Designing a minibinder against GroES

A tyrosine in a loop of the co-chaperonin GroES offers a binder both an aromatic ring to lean against and a hydroxyl for hydrogen bonding. The strands and loops nearby mix charged side chains with hydrophobic ones, and a helical minibinder of 74 residues is set against this surface. All structures and binding outcomes here come from computation, and none from laboratory measurement.

Target sequence: MAAISINVSTVKPLGDRVFVKVSPAEEKTAGGILLPDNAKEKPQIGEVVQVGPGKRNDDGTYSPVEVKVGDKVLYSKYAGTDIKLGGDDYVLLTEKDILASVA

Starting binder: SGEKLRAARREILRIVEIPDEEEFRRTYKKFMTEMLQRALDAGEADEGLRLDDRAMRIYEKERAKAEARRAAHQ

Here is the predicted structure of the unmutated complex.
């Protein structure tokens, strides 16, 4: 089998998509962000590893995404498409799926 | 390419008719995850990302239609 090793740098998000590495459950509470007890969905925390070029405007310029590589972000559990690369878990989000940035 | 998109559309049309919101979200996410993962494992990342984006647009449109139909029947 001619297996091609896929690493993070080969996954280039399109448009306003954001590629995020999923954080361990312990880091979710250690991140210092707490939702009210009445929250129905618990957010997930991850680290941005790739960002798309942003939304392309009619004049050919780009509206860049407002997060950058290295940022820690909160996102909805049901958002995005999960993928596994090299034994790690990632999620491909849209910018609108990002609830908050903590760094 | 076109065959993969038609297959994805077929599955999305089935998924959007699931009445339970938790079930359809979980089912959609599982389907999309498997589809994109298969493309990445096959070394077809660019095609997989484009297919994922197109499928998401279909899902949003078709789910809105399905919800409107259910509301009209209550």

The binder's second helix meets that tyrosine, target Y78, with E22, R25 and K29, then runs along target residues 81 to 84 with T33, L36, Q37 and L40. Its third helix places L49 and M56 against target V11 and T94, and pairs D52, D53 and E60 with the target's basic R17 and K96. Each round alters the current lead, initially this starting design.

Round 1 makes the change K29V, and the predicted grip on the target is far looser than before. The binder's lysine lies along target Y78, hydrogen-bonds to the backbone of A79 and G80, and forms a salt bridge with D82. Valine has neither the reach nor the charge for this, which may be why no reliable pose emerges.

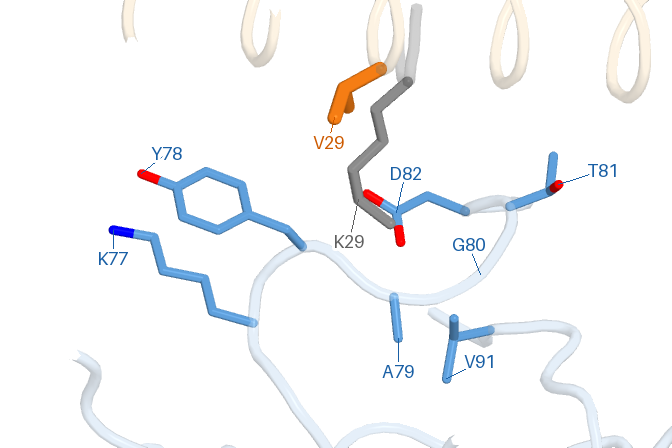
K29V is overlaid on the earlier pose near target Y78, A79, G80 and D82, with the old side chain gray, the new one orange and target residues blue. Throughout, dashed lines are the polar contacts of just the one model drawn; some don't hold up in repeat predictions, and the text doesn't count them.

Round 2 combines E22Q and R50I, and this binder is predicted to underperform the current lead badly. Binder E22 hydrogen-bonds to target Y78, while R50, on the third helix, only grazes target L14. The variant cannot be placed with confidence, and these modest contacts do not reveal which change is responsible.

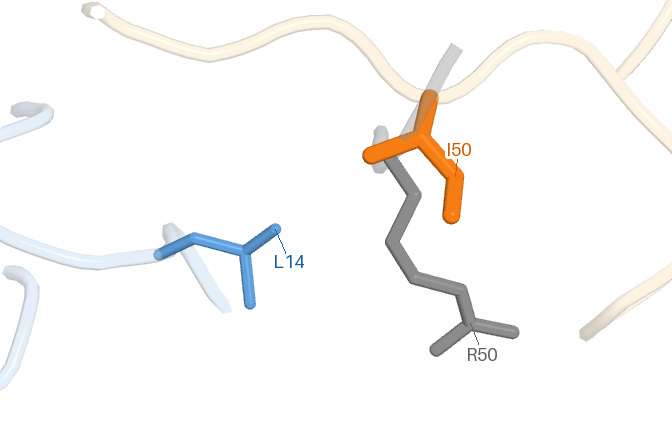
R50I is overlaid on the earlier pose beside target L14.

Round 3 tries Q37D, giving a predicted hit comparable to the current lead. The binder's glutamine rests against target K84 and hydrogen-bonds to its backbone. The shorter aspartate makes no lasting contact, and binder L40 also loses touch with target I83, apparently at little cost. The change is not kept.

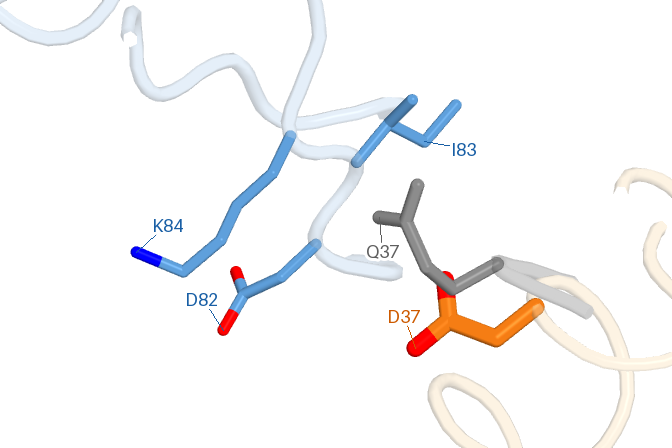
Q37D is shown with target D82, I83 and K84.

Round 4 pairs K29N with L36Y, and the modelled grip is much looser. Asparagine removes the charge that meets target D82, while tyrosine puts a bulky ring where leucine fits against target T81 and I83. Either could account for the lack of a dependable pose.

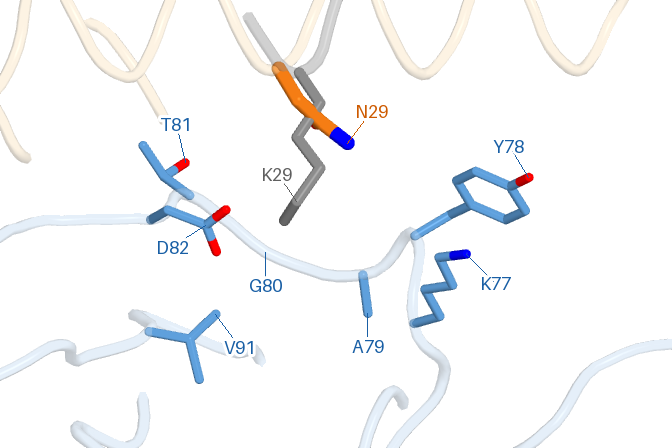
K29N is overlaid on the earlier pose near target Y78, A79, G80 and D82.

Round 5 brings R50F and D52G, a binder expected to fall far short of the current lead. Binder D52 forms a salt bridge with target R17 and a hydrogen bond to T81. Glycine offers neither and tends to loosen helices. With phenylalanine also arriving near target L14, and the pose uncertain, the effects cannot be separated.

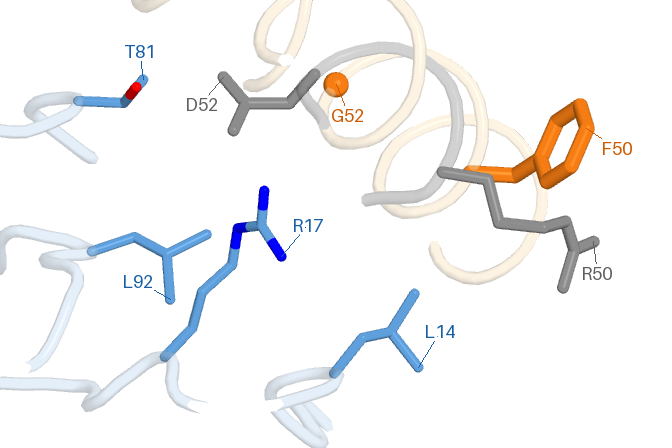
D52G and R50F are shown with target L14, R17, T81 and L92.

Round 6 joins R25V and L36K, and the computed result is a much weaker hit. Valine cannot reproduce the salt bridge from binder R25 to target E41, and lysine brings a charge to the hydrophobic contact with target I83. Both are plausible reasons why no clear binding mode is found.

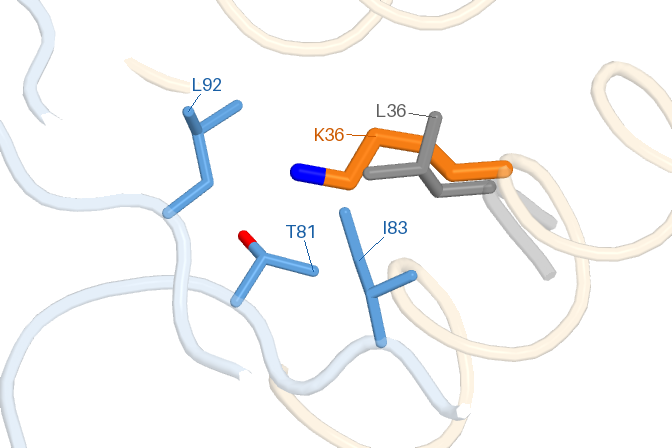
L36K is shown with target T81, I83 and L92.

Round 7 tests K29M, whose predicted grip is far looser than the current lead's. Methionine is nearly as long as lysine and could in principle lie along target Y78, yet the pose is unresolved. This suggests that the position needs the charged tip, which serves both target D82 and the loop backbone.

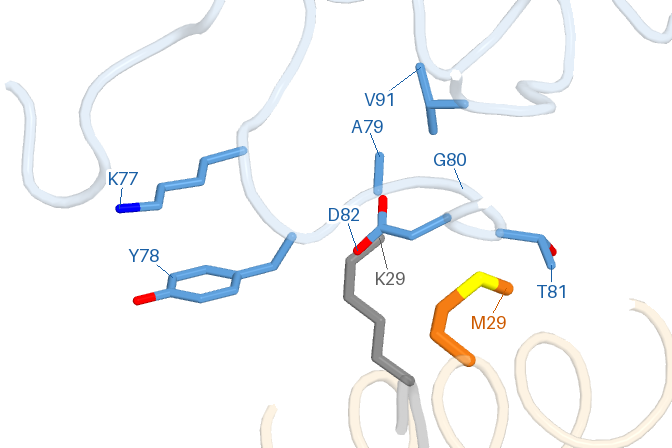
K29M is shown near target Y78, A79, G80 and D82.

Round 8 introduces Q37S, and the binder is predicted to match the current lead. Serine gives up the hydrogen bond to the backbone of target K84 and finds no regular partner. Water may satisfy that backbone about as well as glutamine does. The lead stays as it is.

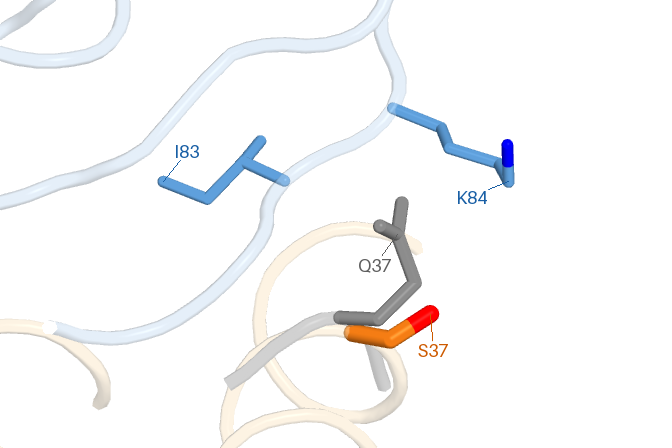
Q37S is shown with target I83 and K84.

Round 9 combines L36Q and D52A, yielding a far weaker predicted hit. Glutamine makes the contact with target I83 polar, and alanine removes the carboxylate that engages target R17 and T81. Alanine suits helices, so lost interactions seem likelier than a damaged fold, but without a trustworthy pose neither change can be singled out.

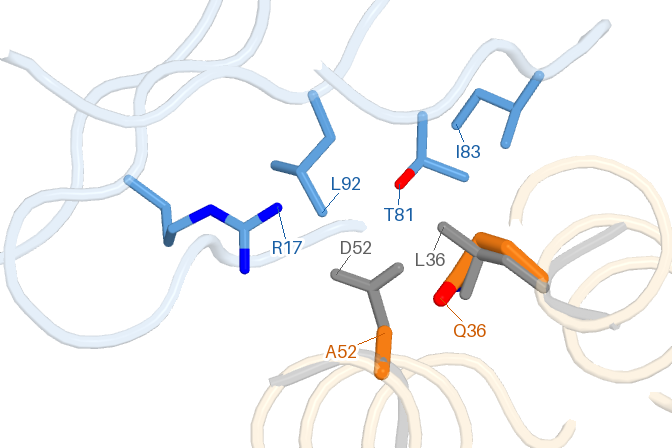
L36Q and D52A are overlaid on the earlier pose near target R17, T81, I83 and L92.

Round 10 makes the change L49V, and the computed grip is much looser. The leucine, on the binder's third helix, nestles against target V11. Valine is still hydrophobic but is shorter and less suited to a helix, and either difference could explain why the complex no longer settles convincingly.

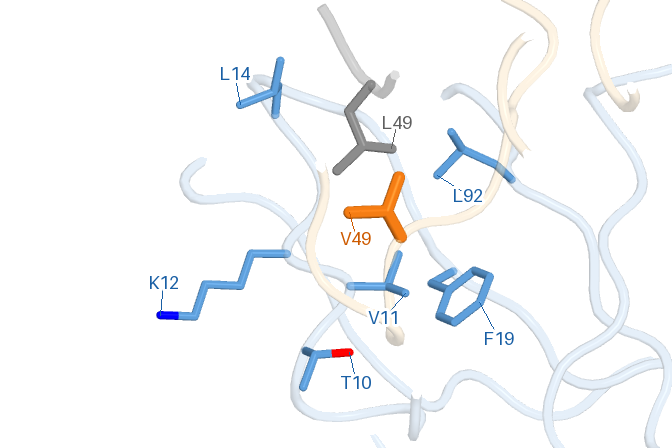
L49V is overlaid on the earlier pose near target V11, L14, F19 and L92.

Round 11 tries Q37E, and this binder is expected to perform on a par with the current lead. Glutamate might seem a natural partner for target K84, but it forms no persistent contact, and the glutamine's backbone hydrogen bond is gone. A nearby opposite charge does not guarantee a salt bridge, and the change is set aside.

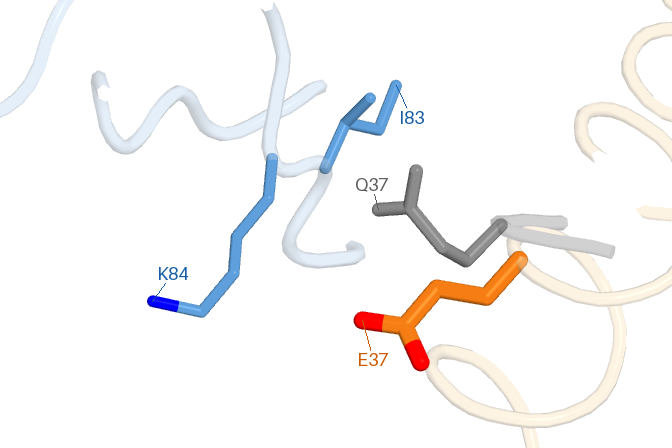
Q37E is shown with target I83 and K84.

Round 12 tests K29S, a weaker hit by prediction, though the drop is less severe than with valine or methionine. Serine can hydrogen-bond but is probably too short to span the target's Y78 loop and D82, and it lacks the charge. The pose is again doubtful, leaving the milder loss unexplained.

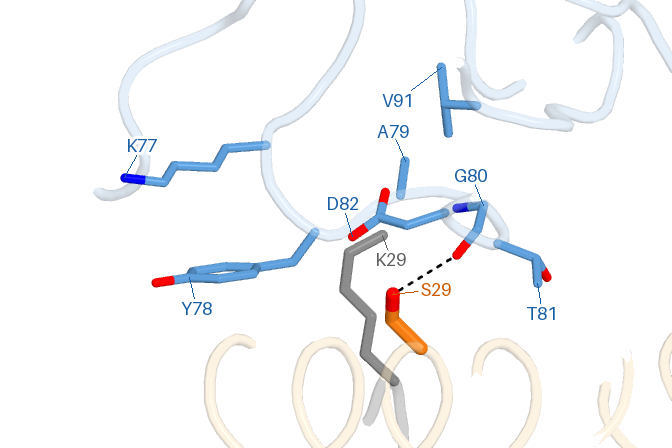
K29S is shown near target Y78, A79, G80 and D82.

Round 13 introduces L40P, and the modelled grip is far looser. The leucine touches target I83, but that contact lapsed harmlessly in round 3. Proline's disruption of the binder's second helix is therefore a likelier reason that no credible pose appears.

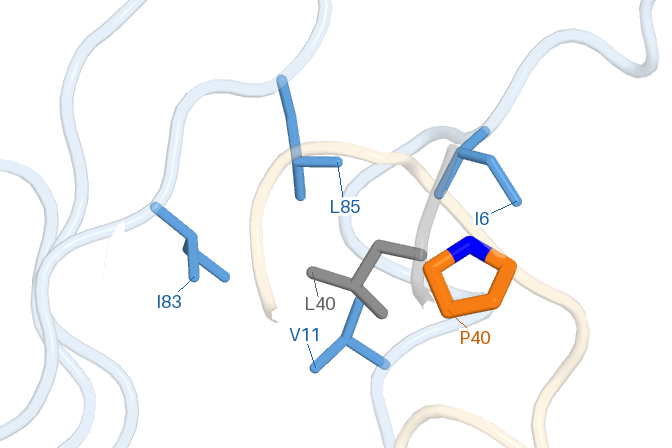
L40P is overlaid on the earlier pose near target I6, V11, I83 and L85.

Round 14 makes the change L49T, and the binder is predicted to trail the current lead by a wide margin. Threonine is shaped like valine and adds a hydroxyl beside the hydrophobic target V11. Neither replacement gives an assured pose, which suggests that leucine's length and shape matter here.

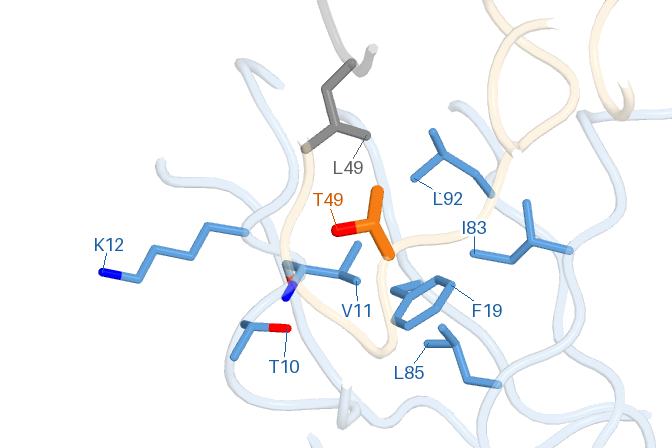
L49T is overlaid on the earlier pose near target V11, F19, I83 and L92.

Round 15 pairs R25K with Q37I, giving a much weaker computed hit. The variant has no well-defined pose. Lysine keeps the charge but lacks the flat guanidinium with which arginine can meet both target E41 and Y78. The tolerance seen at binder position 37 points toward R25K, although isoleucine near target K84 is untested alone.

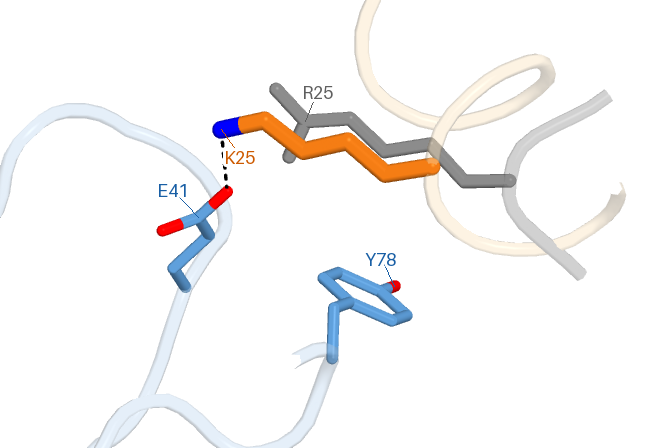
R25K is shown with target E41 and Y78.

Round 16 combines T33S and D41E, and the predicted grip is far tighter than before. On the second helix, serine keeps the threonine's contact with target D82 and the hydrogen bond to its backbone. The binder's new E41 just brushes target I4 and I6, where aspartate had no regular partner. These small differences do not explain so large a gain, and neither change can take the credit alone. Both are carried into the new current lead.

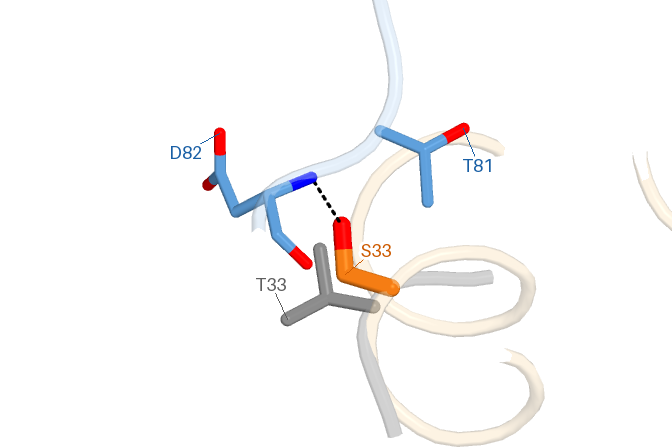
T33S is shown with target T81 and D82.

Round 17 tries A7E, and the binder is predicted to equal the current lead. The position lies on the binder's first helix, away from the interface, and neither alanine nor glutamate engages the target. The change is not kept.

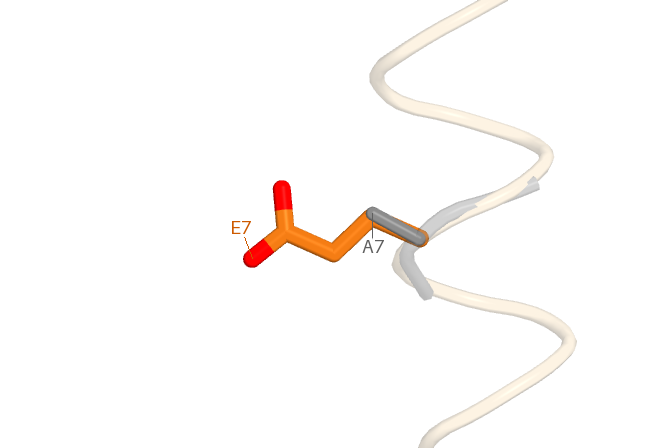
A7E is shown with no target residue close enough to draw.

Round 18 tests E22Q alone, a comparable hit by prediction. Glutamine still rests against target Y78 but loses the hydrogen bond, which thus appears dispensable. This casts suspicion on R50I in round 2, although the lead has changed since then. The binder retains E22.

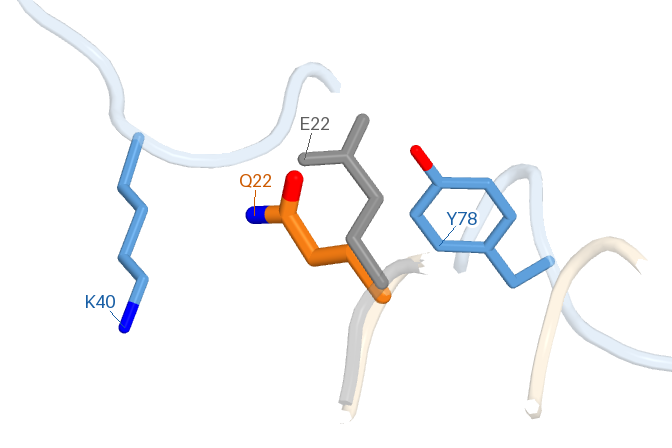
E22Q is shown with target K40 and Y78.

Round 19 introduces D52E, and the modelled grip is tighter than before. Glutamate preserves the salt bridge with target R17 and the hydrogen bond to T81, and now also lies snugly against T81. The extra methylene plausibly improves the fit without sacrificing charge. Binder E22 loses its contacts with target Y78, but the net effect is favorable and D52E is kept.

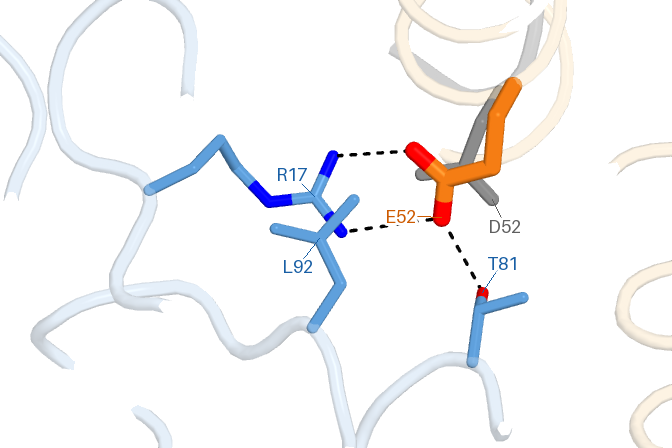
D52E is shown with target R17, T81 and L92.

The best design overall carries T33S, D41E and D52E. It is predicted to bind far better than the starting design, and its interface is modelled with confidence.

Final binder: SGEKLRAARREILRIVEIPDEEEFRRTYKKFMSEMLQRALEAGEADEGLRLEDRAMRIYEKERAKAEARRAAHQ

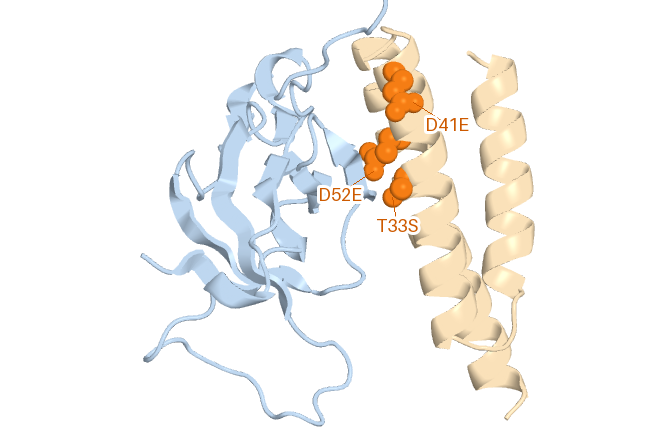
The final complex shows the target in pale blue and the binder in pale orange, with side chains that differ from the start as orange spheres.

The predictions favor a binder that meets this target's charges with well-fitted partners. Lysine at binder position 29 is the clearest case, linking target Y78, the A79 and G80 backbone, and D82. Arginine at 25 also appears worth keeping for target E41 and Y78, though it was only changed alongside other residues. Position 52 favors an acid against target R17 and T81, with glutamate preferred to aspartate. Binder D53, R57 and E60 make further salt bridges with target R17, D16 and K96, but these were not varied.

Among the hydrophobic contacts, the predictions favor leucine at binder position 49 against target V11. Less direct evidence supports leucines at 36 and 40 against target I83, and keeping R50 beside target L14. Serine at 33 and glutamate at 41 are favored as a pair, while positions 7, 22 and 37 accept the single changes tried. The predictions argue against an uncharged residue at 29, a short branched one at 49, and proline at 40.